The starting design, a 68-residue minibinder, sat against a GAF domain-containing protein with its third strand paired to a target strand and its first helix alongside. All structures were modelled, so every effect on binding is a prediction rather than a measurement.

Target sequence: MTQPPGNSHATAQQVERDAALRALGLTGPDRDLDAFATRLAEAADMPYAMVNIFGSEQQFFGLHTPSDASDLPSVGRSMPLDHGFCPEVVDRKLPLILPDVFAHPRFAGNAVVDLIGIRTYAGAPLLHGGTVLGTVCYVGQEDQPLSTGRASLNLIQQHRDEVMAFLYQRAGYQP

Starting design: MEENKEVKVEVAKKGGMLEIEIYINDWLSSALKVDRETAEERKKIFEKDPVPEIAELVVDAIDEFLEQ

Predicted structure:
């Protein structure tokens, strides 16, 4: 009956999200969402950015990741629902700005950092009628000055809004 | 020193909306906008926030907004 331990608490939200994803025609990775991720990574000057859709797992329908020529590792397009920082964005339905992930109370004290090598994160929820589809986010391996928080918030919310506007336009949906 | 996490909120009211910015040690870590229709739902989410000072400050701001 219950989901595997890594994602058991998300089942009801998962059903609602699946319906919203179908309504917006979100079926998998696509080139337009990759382009949004690349624009975000470039605007933030970060090596990774994602349009991360929550379904049976976290899936990066848009992904910007370093090339094989980089010293930085590339990343795949999926991870368990409870990994990383995006679950908090989904649970709270709010952006999360972590210029330095160790400066946040949840992570500075006793948190095991599941994203080894990640020192900075910004993410914002993709909302459709109160339902969270996932996130738009970026990550990097160097912490950022804490003073960058407002710029990061503005940037991530702008890109979130642009992604949602694109999805609505593509689906012919009037928000 | 290691437990010194200062949580602050800044609020503003605009056109029937309450805007809340959440700061941790002077950095802007999150923000939300609520109206009277969504305020109770948002309050319930923040009552469960794992950082007690965030929960207290955000809930108090929403309660004050609803009383006006």
């Amino acid at each position: 009956m219950t989901q595997p331990p890594g994602n058991s608490h998300a089942t009801a939200q998962q059903v609602e999200r699946d319906a919203a994803l179908r309504a917006l025609g979100l079926t998998g990775p696509d080139r337009d969402l990759d382009a949004f991720a690349t624009r975000l990574a470039e605007a933030a000057d970060m090596p990774y950015a994602m349009v991360n859709i929550f379904g049976s797992e976290q899936q990066f329908f848009g992904l910007h990741t370093p090339s094989d020529a980089s010293d930085l590792p590339s990343v795949g397009r999926s991870m368990p629902l409870d990994h990383g920082f995006c679950p908090e964005v989904v649970d709270r339905k709010l952006p999360l700005i972590l210029p330095d992930v160790f400066a946040h109370p949840r992570f500075a004290g006793n948190a095991v950092v599941d994203l080894i090598g990640i020192r900075t994160y910004a993410g914002a929820p993709l909302l459709h009628g109160g339902t969270v589809l996932g996130t738009v986010c970026y990550v990097g391996q160097e912490d950022q000055p804490l003073s960058t928080g407002r710029a990061s918030l503005n940037l991530i919310q702008q890109h979130r809004d642009e992604v949602m506007a694109f999805l609505y336009q593509r689906a012919g949906y009037q928000p | 020193m290691e437990e010194n996490k200062e949580v602050k909120v800044e609020v503003a009211k605009k056109g029937g909306m309450l805007e809340i910015e959440i700061y941790i040690n002077d950095w802007l870590s999150s923000a939300l906008k609520v109206d009277r229709e969504t305020a109770e739902e948002r309050k319930k989410i923040f009552e469960k926030d794992p950082v007690p000072e965030i929960a207290e400050l955000v809930v108090d701001a929403i309660d004050e907004f609803l009383e006006q």

Along the binder's third strand, Trp27 and Ser29 hydrogen-bonded to the backbone of target Ile97, and Ser30 to that of target Pro95. Binder Leu28 lay against target Arg150 and Leu153, while Glu21 and Tyr23, on the binder's second strand, made polar contacts with the same arginine. The binder's helix met target Arg92, Lys93 and Leu94, and the following loop reached target Arg106.

## Round 1: positions 5 and 34

Lys5→Glu in a binder loop and Val34→Ile in the third strand were together predicted to be harmless, ranking about level with the start. Lys5 had rested on target Pro105, whereas glutamate only grazed that region, and neither residue at position 34 made a lasting contact. The starting design remained the current lead.

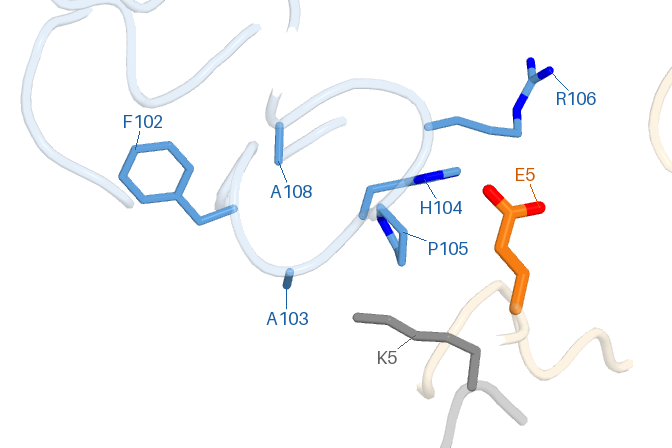
Lys5→Glu near target His104, Pro105 and Arg106, with the old side chain gray, the new one orange and target residues blue. Each close-up shows one of several predicted models, with close polar atoms joined by dashes; only those that persist from model to model count as bonds in the text.

## Round 2: position 29

Ser29→Ile, in the third strand, ranked better and became the current lead. The backbone hydrogen bond to target Ile97 persisted, as expected of a bond that needs no side chain. Isoleucine suits strand geometry and may have steadied the pairing, but the contacts did not explain the gain: none was added, and a few were lost elsewhere.

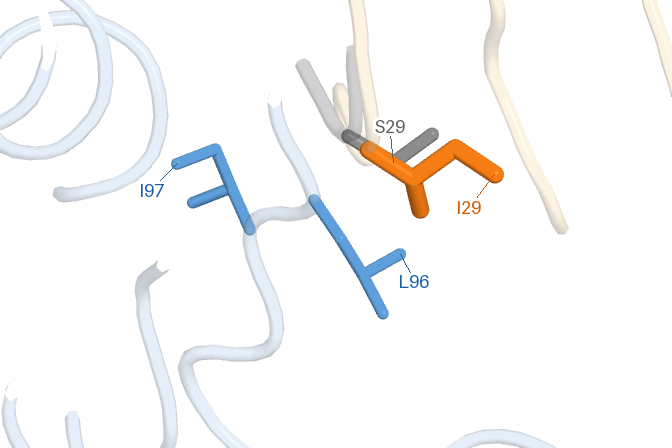
Ser29→Ile beside target Leu96 and Ile97.

## Round 3: positions 42 and 45

The helix replacements Arg42→Glu and Ile45→Glu gave a far poorer predicted binder and were dropped. Arg42 had donated hydrogen bonds to the backbone of target Arg92 and Lys93, and Ile45 had leaned on both residues. The variant could not be placed reliably. Glutamate can supply neither those bonds nor the same nonpolar surface, though the two effects were not separated.

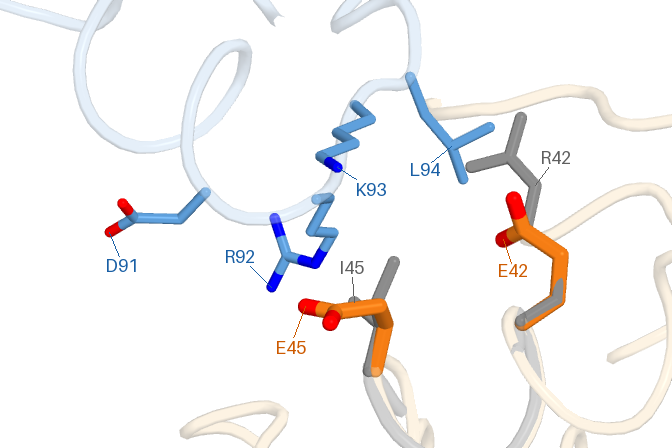
Arg42→Glu and Ile45→Glu, overlaid on the earlier pose, near target Arg92, Lys93 and Leu94.

## Round 4: positions 30 and 32

Ser30→Val with Leu32→Lys, both in the third strand, was computed to be strongly unfavorable and was not kept. No dependable binding mode emerged. Valine lacks the hydroxyl that bonded to the backbone of target Pro95, and lysine put a charge where leucine had covered target Leu94. Either change could have been responsible.

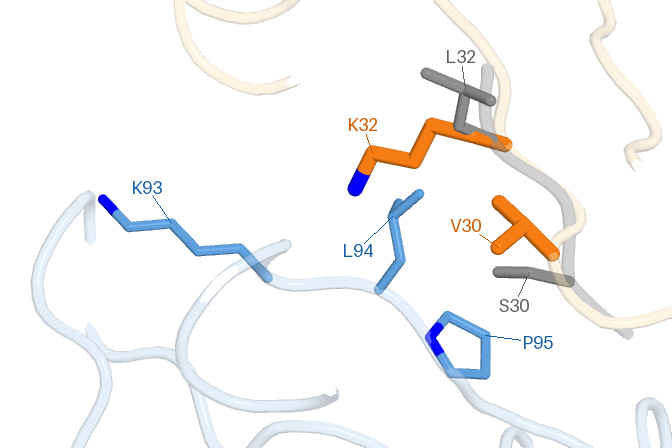
Ser30→Val and Leu32→Lys, overlaid on the earlier pose, beside target Lys93, Leu94 and Pro95.

## Round 5: positions 21 and 30

Combining the strand replacements Glu21→Tyr and Ser30→Leu ranked far worse, leaving the current lead unchanged. The pair removed the charge needed for a salt bridge to target Arg150 and, again, the hydroxyl directed at target Pro95. The binder's placement became uncertain, and neither loss could be singled out.

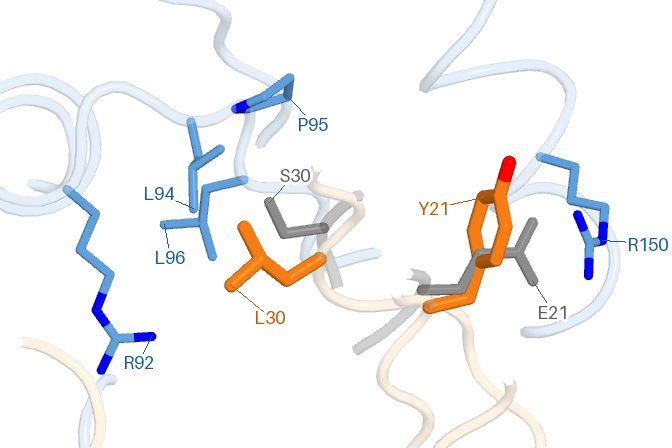
Glu21→Tyr and Ser30→Leu with target Pro95, Leu96 and Arg150.

## Round 6: positions 28 and 29

Leu28→Pro with Ile29→Ala was predicted to be very harmful and was set aside. These third-strand residues had contacted target Arg150 and Ile97, respectively, and the variant yielded no convincing complex. Proline lacks a backbone amide hydrogen and alanine favors strands less than isoleucine does, so the pairing may have been disrupted.

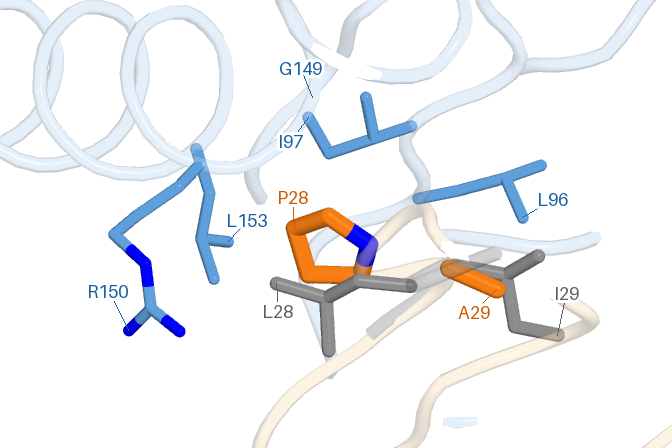
Leu28→Pro and Ile29→Ala near target Ile97, Arg150 and Leu153.

## Round 7: position 28

Leu28→Tyr alone produced a much poorer predicted binder, so leucine stayed. It had fitted against Arg150 in a target helix, whereas the tyrosine variant had no trustworthy pose. A larger, rigid ring may not fit between that helix and the paired strands.

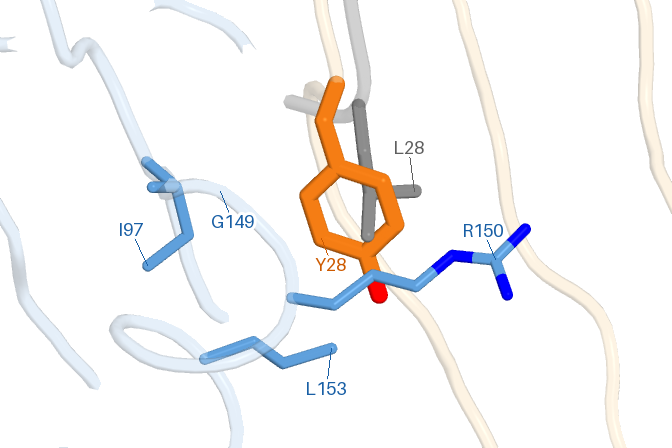
Leu28→Tyr among target Ile97, Gly149, Arg150 and Leu153.

## Round 8: position 30

Ser30→Ile ranked far worse and was discarded. Isoleucine cannot reproduce serine's side-chain hydrogen bond to the backbone of target Pro95, and the binder again found no clear placement. This single replacement suggested a need for small size, a hydroxyl or both, consistent with the valine and leucine variants in rounds 4 and 5.

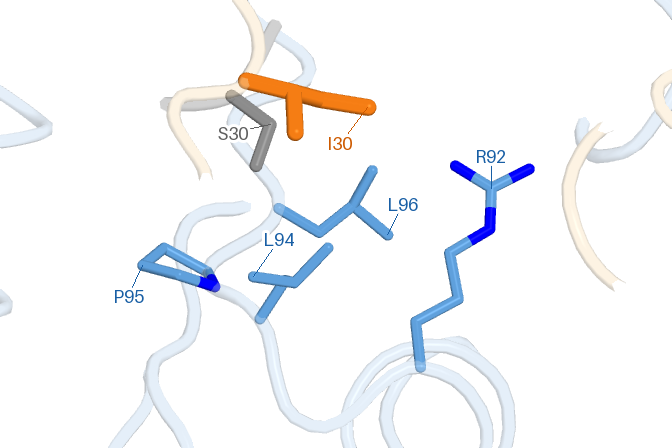
Ser30→Ile beside target Leu94, Pro95 and Leu96.

## Round 9: position 46

Phe46→Met, in the binder helix, was computed to be strongly favorable and entered the current lead. Phenylalanine had pressed on target Leu94, while methionine only brushed it and target Arg92. Binder Arg42, however, now settled against that leucine. The flexible side chain may have let its neighbors seat better, since its own contacts did not account for so large a gain.

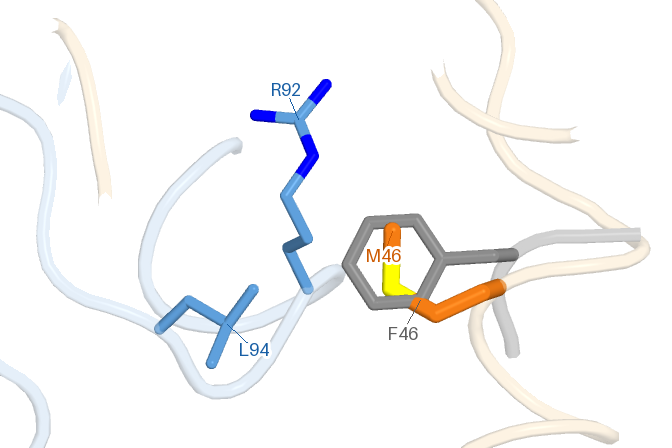
Phe46→Met near target Arg92 and Leu94.

## Round 10: positions 29 and 51

Ile29→Leu in the third strand and Val51→Trp in the loop after the helix were jointly predicted to be helpful, and both were carried forward. Leu29 kept the backbone bond to target Ile97 and added packing against target Leu96 and Phe107. Valine had reached only target Arg106, but Trp51 also covered target His104 and Phe107. Binder Glu6 gained a hydrogen bond to the same histidine. Fuller burial of this partly aromatic patch probably helped, although neither replacement could be credited alone.

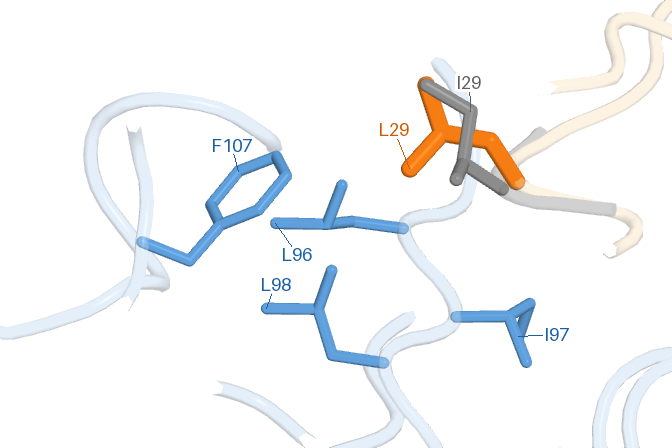
Ile29→Leu with target Leu96, Ile97, Leu98 and Phe107.

## Round 11: position 28

With Leu28→Gly the design ranked far worse, and the current lead stood. Leucine had lain against target Arg150 and Leu153, whereas glycine made only glancing contacts elsewhere. Its neighbors found some new packing, but binder Trp27 and Glu6 lost their hydrogen bonds to the target. Taken with the tyrosine result, this suggested a site suited to a medium-sized aliphatic side chain.

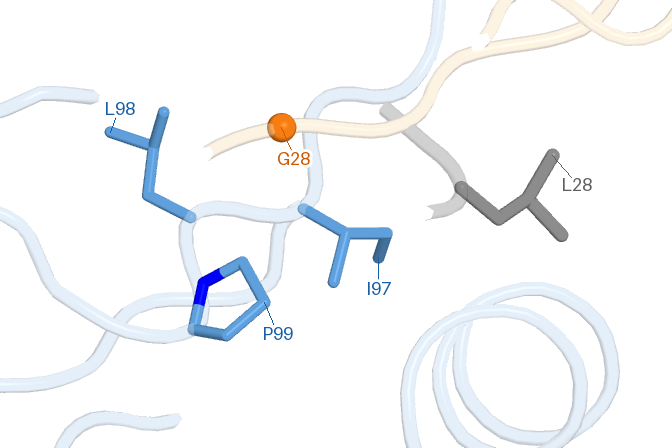
Leu28→Gly near target Ile97, Leu98 and Pro99, with the old binder overlaid on the new pose.

## Round 12: position 6

The loop replacement Glu6→Ser was predicted to be very harmful and was not adopted. The hydrogen bond to target His104 disappeared, and serine held no persistent contact. Binder Trp51 also lost its packing on target His104 and Arg106, while the residues flanking it gained contacts. Glutamate's reach and charge may have helped organize this side of the interface.

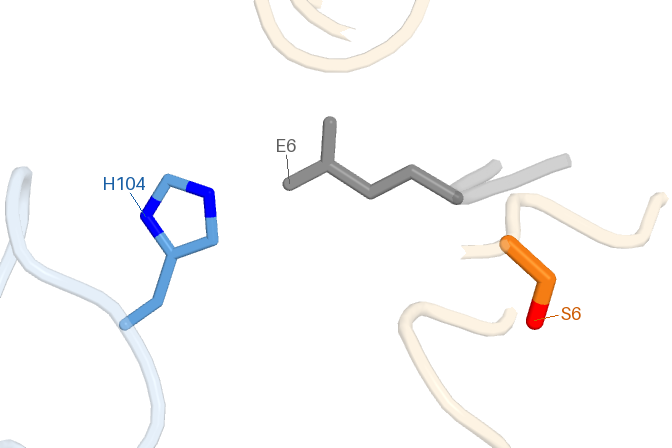
Glu6→Ser beside target His104.

## Round 13: position 27

Trp27→Gly, in the third strand, gave a poorer predicted binder and was rejected. Tryptophan had spanned target Pro99, Ala103, His104 and Leu146 and hydrogen-bonded to the backbone of target Ile97. Glycine merely skimmed Leu146, and binder Glu6 and Trp51 both lost contact with His104. Leaving this broad surface uncovered was the likely cost.

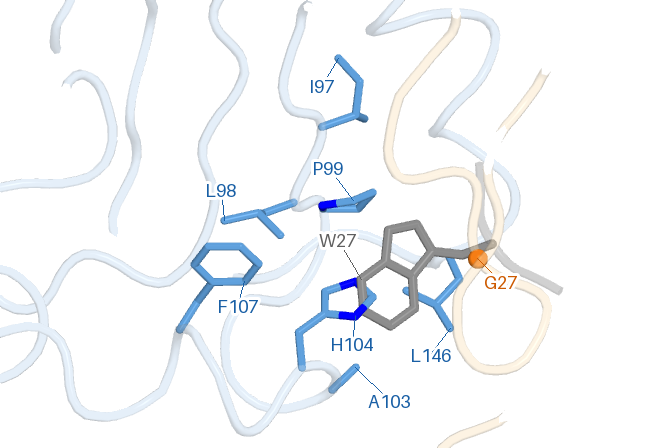
Trp27→Gly among target Ile97, Pro99, Ala103, His104 and Leu146.

## Round 14: positions 6 and 28

Glu6→Leu with Leu28→Tyr was computed to be highly unfavorable, and neither was retained. No reliable complex was obtained. Leucine could not replace glutamate's bond to target His104, and tyrosine may have crowded target Arg150 and Leu153. Because tyrosine alone had been very harmful in round 7, this prediction said little about position 6.

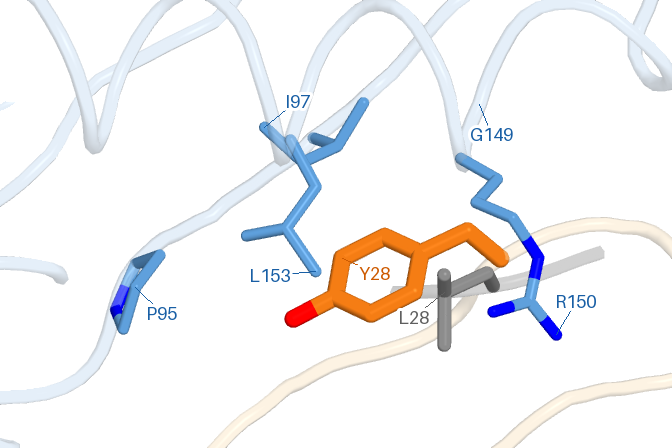
Leu28→Tyr near target Pro95, Ile97, Arg150 and Leu153.

## Round 15: position 27

Trp27→Leu ranked far worse, so tryptophan was kept. Leucine still touched target His104 and Leu146 but gave up target Pro99, Ala103 and the bond to Ile97. Binder Glu6 and Trp51 again lost the histidine. Hydrophobicity alone seemed insufficient without the indole's breadth and hydrogen-bond donor, though the contacts did not explain why leucine fared worse than glycine.

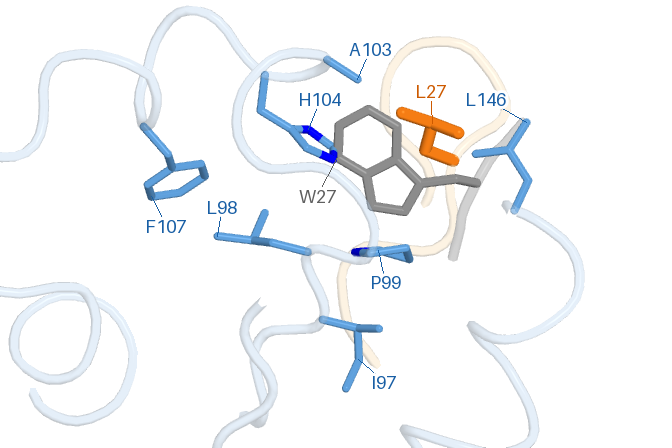
Trp27→Leu among target Ile97, Pro99, Ala103, His104 and Leu146.

## The final design and what the predictions favor

The best design overall came from round 10 and was a far better predicted binder than the start. It carried Ser29→Leu (by way of isoleucine), Phe46→Met and Val51→Trp, and its interface was modelled with confidence.

Final design: MEENKEVKVEVAKKGGMLEIEIYINDWLLSALKVDRETAEERKKIMEKDPWPEIAELVVDAIDEFLEQ

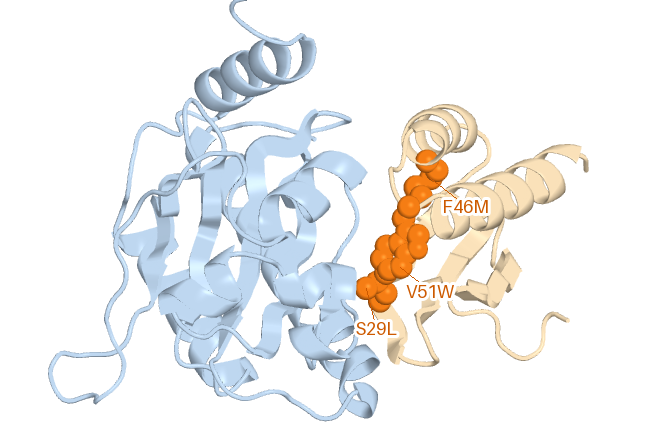
The final complex, with the target pale blue, the binder pale orange and side chains that differ from the start as orange spheres.

The predictions favor a binder strand paired with the target at Ile97. On that strand they favor tryptophan at 27 for broad packing and a hydrogen bond, leucine at 28 against the target helix, an aliphatic residue at 29, and a small hydroxyl-bearing serine at 30. Around it, they favor flexible methionine over phenylalanine at binder position 46 and glutamate at 6 to reach target His104.

Paired replacements gave less direct support for binder Trp51 over target His104, Arg106 and Phe107, for binder Glu21 opposite target Arg150, and for binder Leu32, Arg42 and Ile45 along target Arg92 to Leu94. The changes predicted to be worth avoiding are a smaller side chain at 27, glycine or tyrosine at 28, a bulky nonpolar residue at 30 and, less certainly, proline in the pairing strand or glutamates at 42 and 45.